A protein surface that mixes greasy patches with charged side chains makes two demands at once. A binder has to cover the hydrocarbon closely, yet any polar group it buries along the way gives up water and needs a new partner. That is the problem posed by this site on a DUF3368 domain-containing protein from Prosthecobacter, approached here with a 91-residue helical minibinder. Every structure and binding outcome below is computed, with none measured in the lab.

The target sequence: MLVISDTSPLTALLLAGRESLLRQIFDRVVVPPAVQRELLCAHDELPAWIEIVPPSAIPSSVSEAGLDPGETEAISLALDLHPDAVLMDERLGRKLAVKHGLKVTGLLGLLVMARQRNLIGAVRPLIQEMIASGNCWFDQALLDTVCKSVGEEWS

The starting binder: QSLSLSSENRQRLFNILIEQVKRNPDAVEDVLDKFDLIGNPDAMEAFAERFGREPFPDEVFDKFLEVLRDYMSEESFEEAERRFRRERRRQ

Folding the sequences together gives this model.
């Protein structure tokens, strides 16, 4: 399985030391150059198993959507490669990707999937670690829904 | 099978989100946004099918479709809308 990742969900995994969940779910993890550059602003290096692949072109429908460079390149690259998922949390970017027929998931969707595969024992402690790392924030109702979906309770 | 996880956990999520709309129809957009954030790539179409079988008032159902348009591909949405409107007219 192939995933193309945007910056923010991958940063959250890296800061929590849980990026290996991506390898346990996907055979290939790819980011475009703009995402690589954004990640290297916060991290000294990236895992060697992350492939860097530039998009062949940036369609006008994507370049004109007002997304940041990482999102723009991630969607454009996904149109080239047709991955099994695009990992992206930004709302407008996700909707644009879906309108183009791309399969999109976010950080919380990835954690729910990891729990359902028994790759983690619970989602709640991991979400708490990511919040404590200072790069994630989620509203209470969303956290309640996520935890209940896997038989847990947030509060 | 990418992201093909336990159907029981998917149905639990669907039931939670459907119950939220039953209790507060004005929350349709927030419900779809939550599902989108915690769903998997193929799950949104399956959720729409589950929602479409619920006996919501026409106003709630029409609001759901209006919002859902932004969470599916154009092709998938058009097919789902045609199917759901056809089925509701025949009930």

The binder's first helix lies along the target's T145, K148 and S149. Its second helix sets L37 and I38 against the target, with acidic side chains nearby pairing with target R91 and R94, while its fourth helix meets target K95 and K99. Each mutant is built on the baseline, the best design so far. Mutations always refer to the binder.

The binder bearing L37->Y is predicted to stick to the target far better than the starting design. In the second helix, leucine packs on target R94 and makes a backbone hydrogen bond with G109. Tyrosine keeps the R94 contact and also reaches D89, G106, L108 and L142. It hydrogen bonds to D89 and the backbone of L107, and its own backbone now pairs with G106. A large ring with a polar tip plausibly suits a pocket lined with both leucines and polar groups. This mutant becomes the baseline.

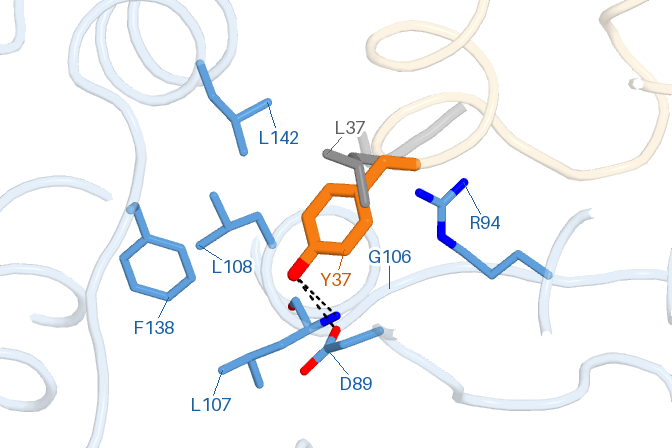
L37->Y among target D89, R94, G106, L107, L108 and L142, with the old side chain in gray, the new one in orange and target residues in blue. In every panel, a dashed line is a polar contact in that particular model; the text goes by what most predictions agree on, which may be fewer bonds.

With S2->D, the binder is expected to associate far less readily than the baseline. Either residue in this N-terminal loop makes a backbone hydrogen bond to target R117, but the aspartate gains no salt bridge. The binder also loses backbone bonds from Q1 to target R117 and from distant S73 to target V98. The local contacts do not explain so large a drop.

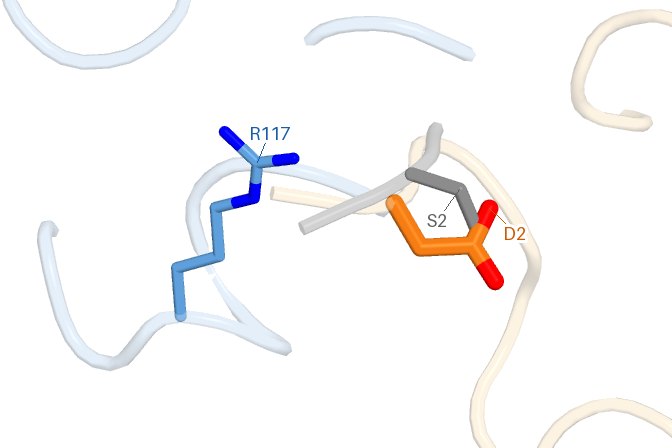
S2->D beside target R117.

In the L17->F mutant, predicted recognition of the target is much poorer than in the baseline. Leucine in the first helix only grazes target T145, whereas phenylalanine rests against it. Meanwhile, the binder's R12 and Y37 lose their hydrogen bonds to the target backbone at S149 and L107, and Q1 lets go of R117. The extra bulk may nudge the binder out of position, so the leucine stays.

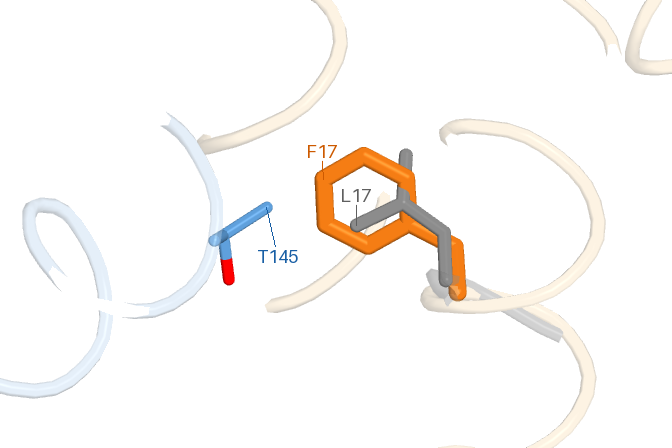
L17->F next to target T145.

The mutant combining Y37->F and Y71->N looks like a far worse binder than the baseline in the models. Y37 had filled its pocket, and Y71 in the fourth helix had leaned on target K95. Now the binder cannot be placed reliably, so there are no new contacts to read. Losing the hydroxyl at 37, the ring at 71 or both could be responsible, and both tyrosines are kept.

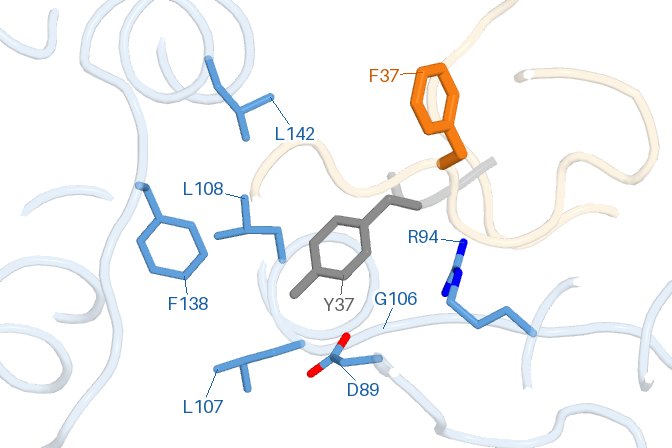
Y37->F with target D89, R94, G106, L107, L108 and L142.

Predicted binding strength for D33->T seems about level with the baseline. The second-helix aspartate forms salt bridges with target R91 and R94, while threonine has no lasting contact. Binder Y37 also loses touch with target D89, though it gains a backbone bond to G109, and binder D36 gains one to R94. These may compensate, or exposed salt bridges may be worth little in competition with water. The baseline keeps D33.

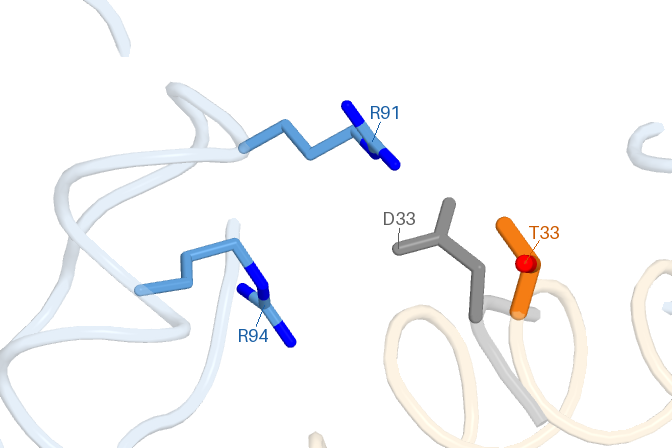
D33->T near target R91 and R94.

Carrying N9->I and D70->E together, the binder is computed to bind far more strongly than the baseline. Asparagine in the first helix hardly reaches the target, but isoleucine settles against V112, Q116 and S149, covering a partly greasy patch. In the fourth helix, the longer glutamate turns simple packing on target K95 into a salt bridge. Binder L17 also comes to rest on target T145. This comparison cannot divide the credit, and both mutations enter the baseline.

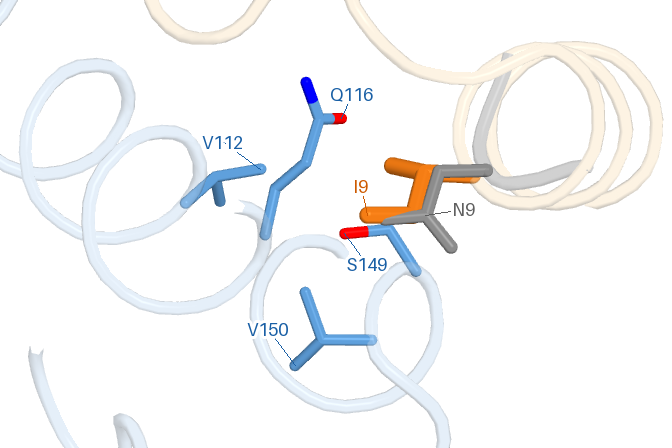
N9->I against target V112, Q116, S149 and V150.

The binder bearing L13->F is predicted to hold the target far less well than the baseline. Leucine packs on target S149, and phenylalanine adds T145. However, binder I16 comes away from T145, and Y37 loses its bond to the backbone of target L107. As at position 17, a ring on this face of the first helix seems to crowd a fit that leucine allows.

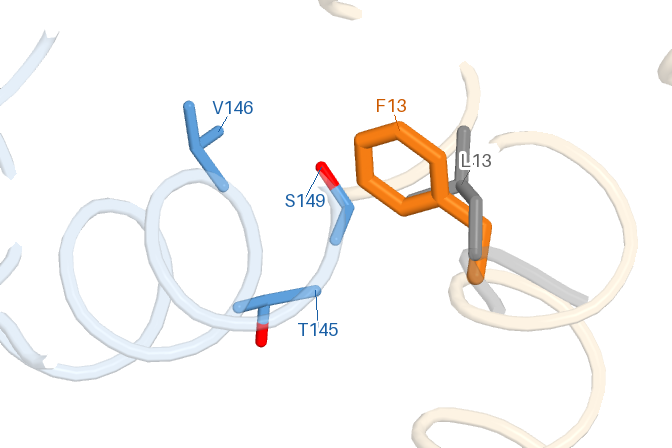
L13->F beside target T145, V146 and S149.

With I9->V and R12->Q, the modelled binder associates less readily than the baseline. The smaller valine touches target S149 and V150 but gives up V112 and Q116. One turn along, glutamine still packs on S149 but lacks arginine's hydrogen bond to that residue's backbone. Both side chains are shorter, and either loss of reach could account for the result. Neither is adopted.

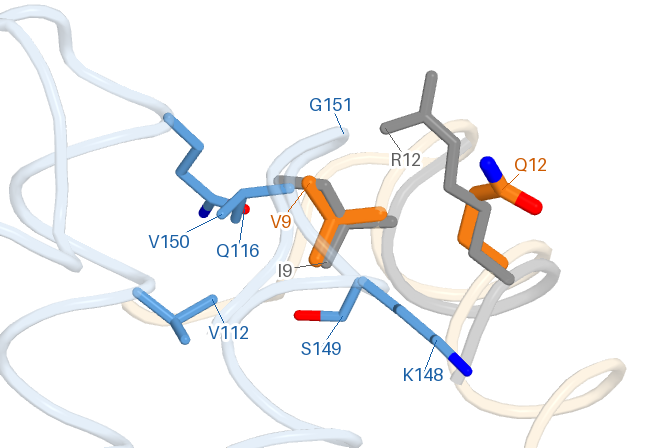
I9->V and R12->Q facing target V112, Q116, S149 and V150.

In the S2->K mutant, predicted recognition is about equal to that of the baseline. Serine's backbone bond to target R117 disappears, and lysine merely brushes M1 and R117. That bond appears dispensable, since lysine loses it harmlessly and aspartate kept it yet fared badly. Simple charge matching with R117 would not anticipate either result. S2 remains.

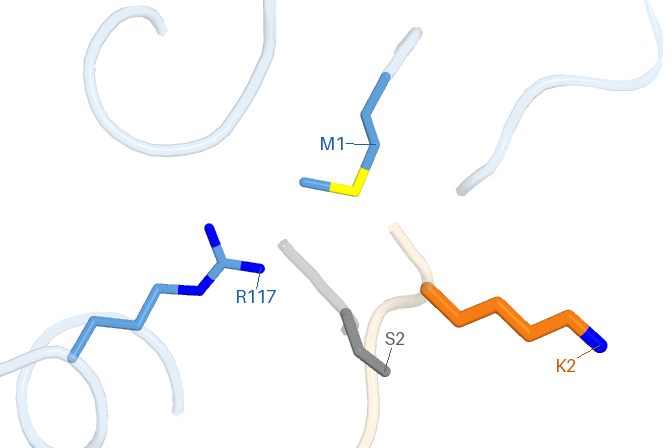
S2->K near target M1 and R117.

The mutant with I9->N and P41->E looks, by computation, like a worse binder than the baseline. The restored asparagine hydrogen bonds to target Q116 and touches V150, but leaves V112 and S149, and binder L17 slips off target T145. In the third helix, proline had packed on target K103, while glutamate finds no stable partner despite that nearby positive charge. The result fits a preference for isoleucine at 9, although losing the proline could also matter.

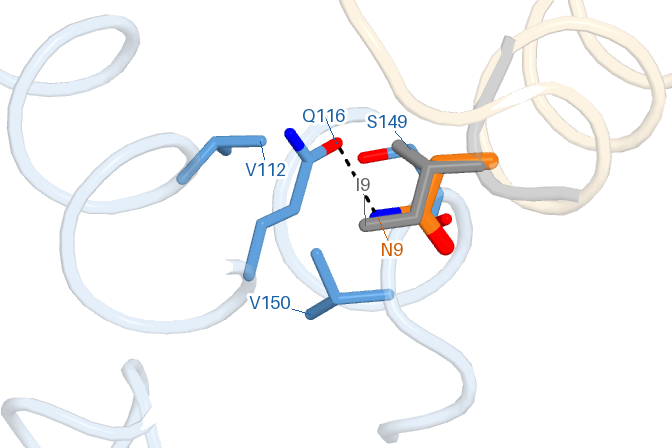
I9->N with target V112, Q116, S149 and V150.

Computed binding strength for Q20->N with Y37->W seems roughly level with the baseline. The shorter amide at 20, in the first helix, loses its hydrogen bond to target T145. Tryptophan packs on target D89 and L142 without tyrosine's hydrogen bonds, and smaller contacts shift elsewhere. Those bonds are therefore not indispensable in this combination, perhaps because a larger ring can fill the pocket another way. The baseline retains Q20 and Y37.

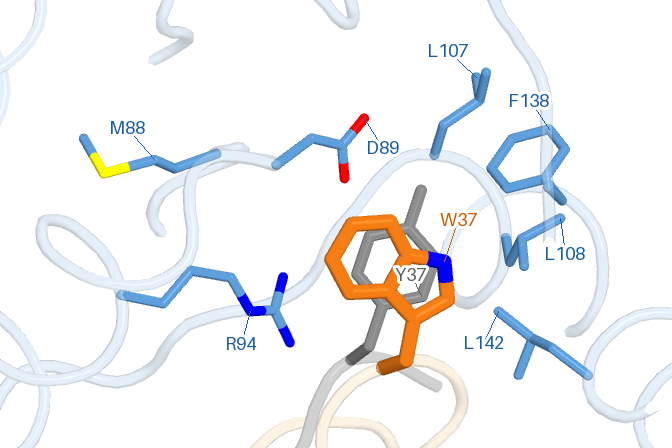
Y37->W among target D89, R94, L107, L108 and L142.

The binder carrying Q1->S and D58->E is expected to bind about as strongly as the baseline. Either residue at the N-terminus only skims target M1 and R117, and neither acid at 58, in the fourth helix, holds a contact with the target. With so little at stake at either position, an even result is unsurprising, and neither mutation is kept.

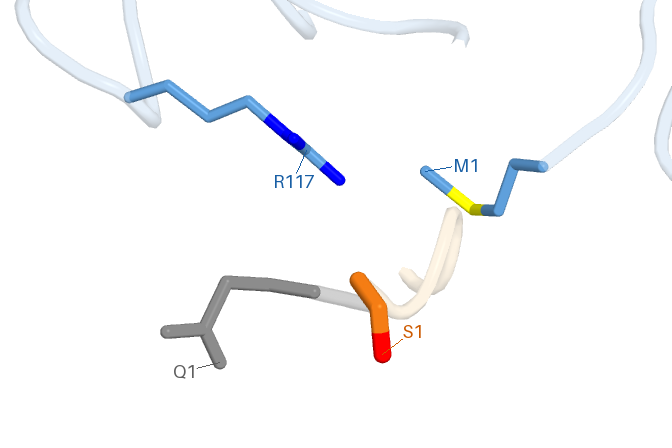
Q1->S near target M1 and R117.

The binder bearing K34->Q is predicted to stick to the target better than the baseline. Lysine in the second helix packs on target A141 and L142. Glutamine preserves that packing and adds a hydrogen bond to T145. A neutral amide is probably easier to tuck against these nonpolar residues than a charged amine, especially with a hydroxyl at hand to pair with. Q34 joins the baseline.

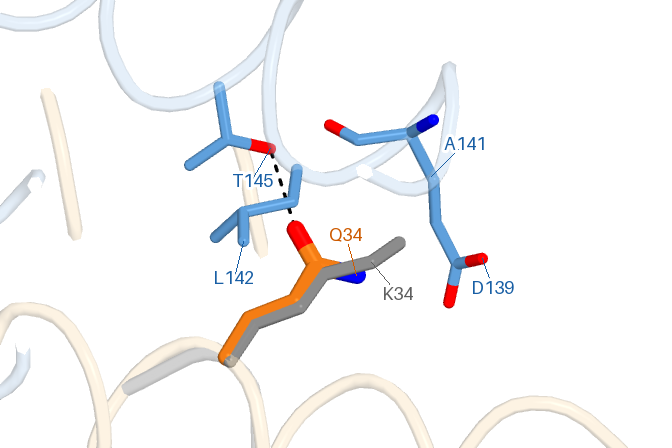
K34->Q beside target A141, L142 and T145.

With Y71->W, the modelled binder associates about as readily as the baseline. Tyrosine rests on target K95, and tryptophan spreads onto R91 and R94 as well. Covering more of these long, flexible side chains brings no evident benefit, so Y71 stays.

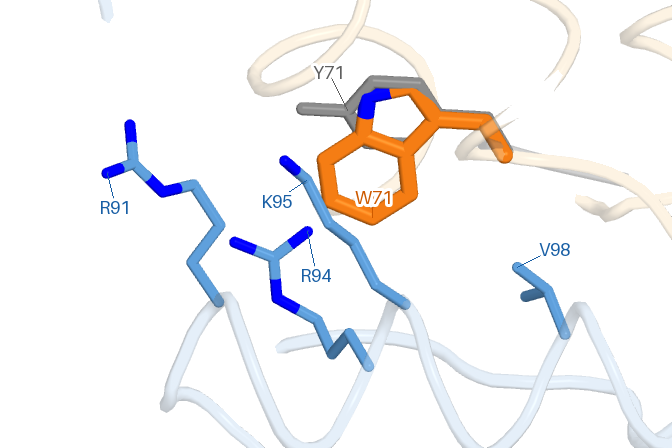
Y71->W against target R91, R94 and K95.

In the E70->S mutant, predicted recognition roughly matches the baseline. Serine still touches target K95 but cannot form glutamate's salt bridge. That bridge appears to contribute little here, which suggests that isoleucine supplied much of the earlier gain from N9->I and D70->E. The baseline keeps E70.

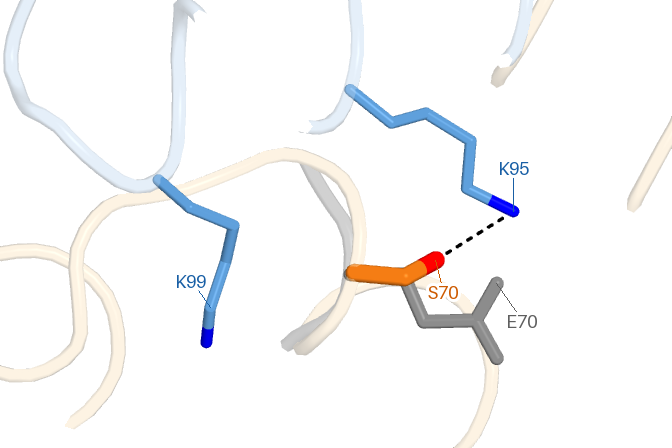
E70->S near target K95 and K99.

The best design overall carries N9->I, K34->Q, L37->Y and D70->E. It is predicted to bind far better than the starting design, with a confidently modelled interface.

Its sequence: QSLSLSSEIRQRLFNILIEQVKRNPDAVEDVLDQFDYIGNPDAMEAFAERFGREPFPDEVFDKFLEVLREYMSEESFEEAERRFRRERRRQ

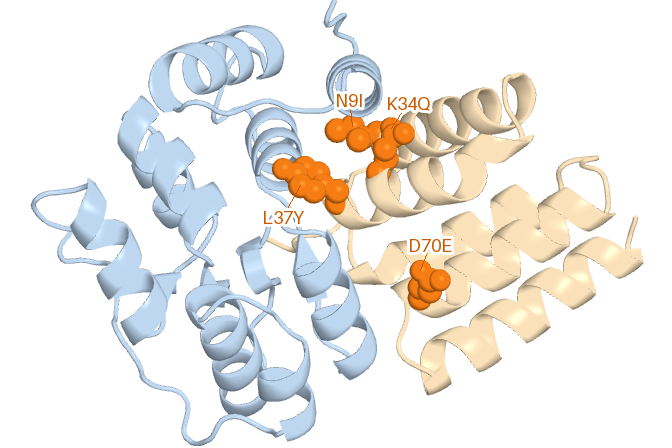
The whole final complex, with the target in pale blue, the binder in pale orange and the side chains that differ from the start as orange spheres.

For this target, the predictions favor a large aromatic residue at binder position 37, in the pocket bounded by target D89, R94, L108 and L142. Tyrosine has the clearest support, and tryptophan is tolerated in the one combination tried. They also favor isoleucine at 9 against target V112, Q116 and S149, and glutamine at 34, where it covers A141 and L142 and hydrogen bonds to T145. R12, P41 and an aromatic residue at 71 are prudent to keep, though their apparent value comes only from paired mutations.

The models disfavor phenylalanine in place of the leucines at 13 and 17, aspartate at 2, and the combination of Y37->F with Y71->N. The binder's salt bridges from 33 and 70 can each be removed at little predicted cost. What seems to count most is a side chain sized to its patch of the target, with a partner for any polar group it buries.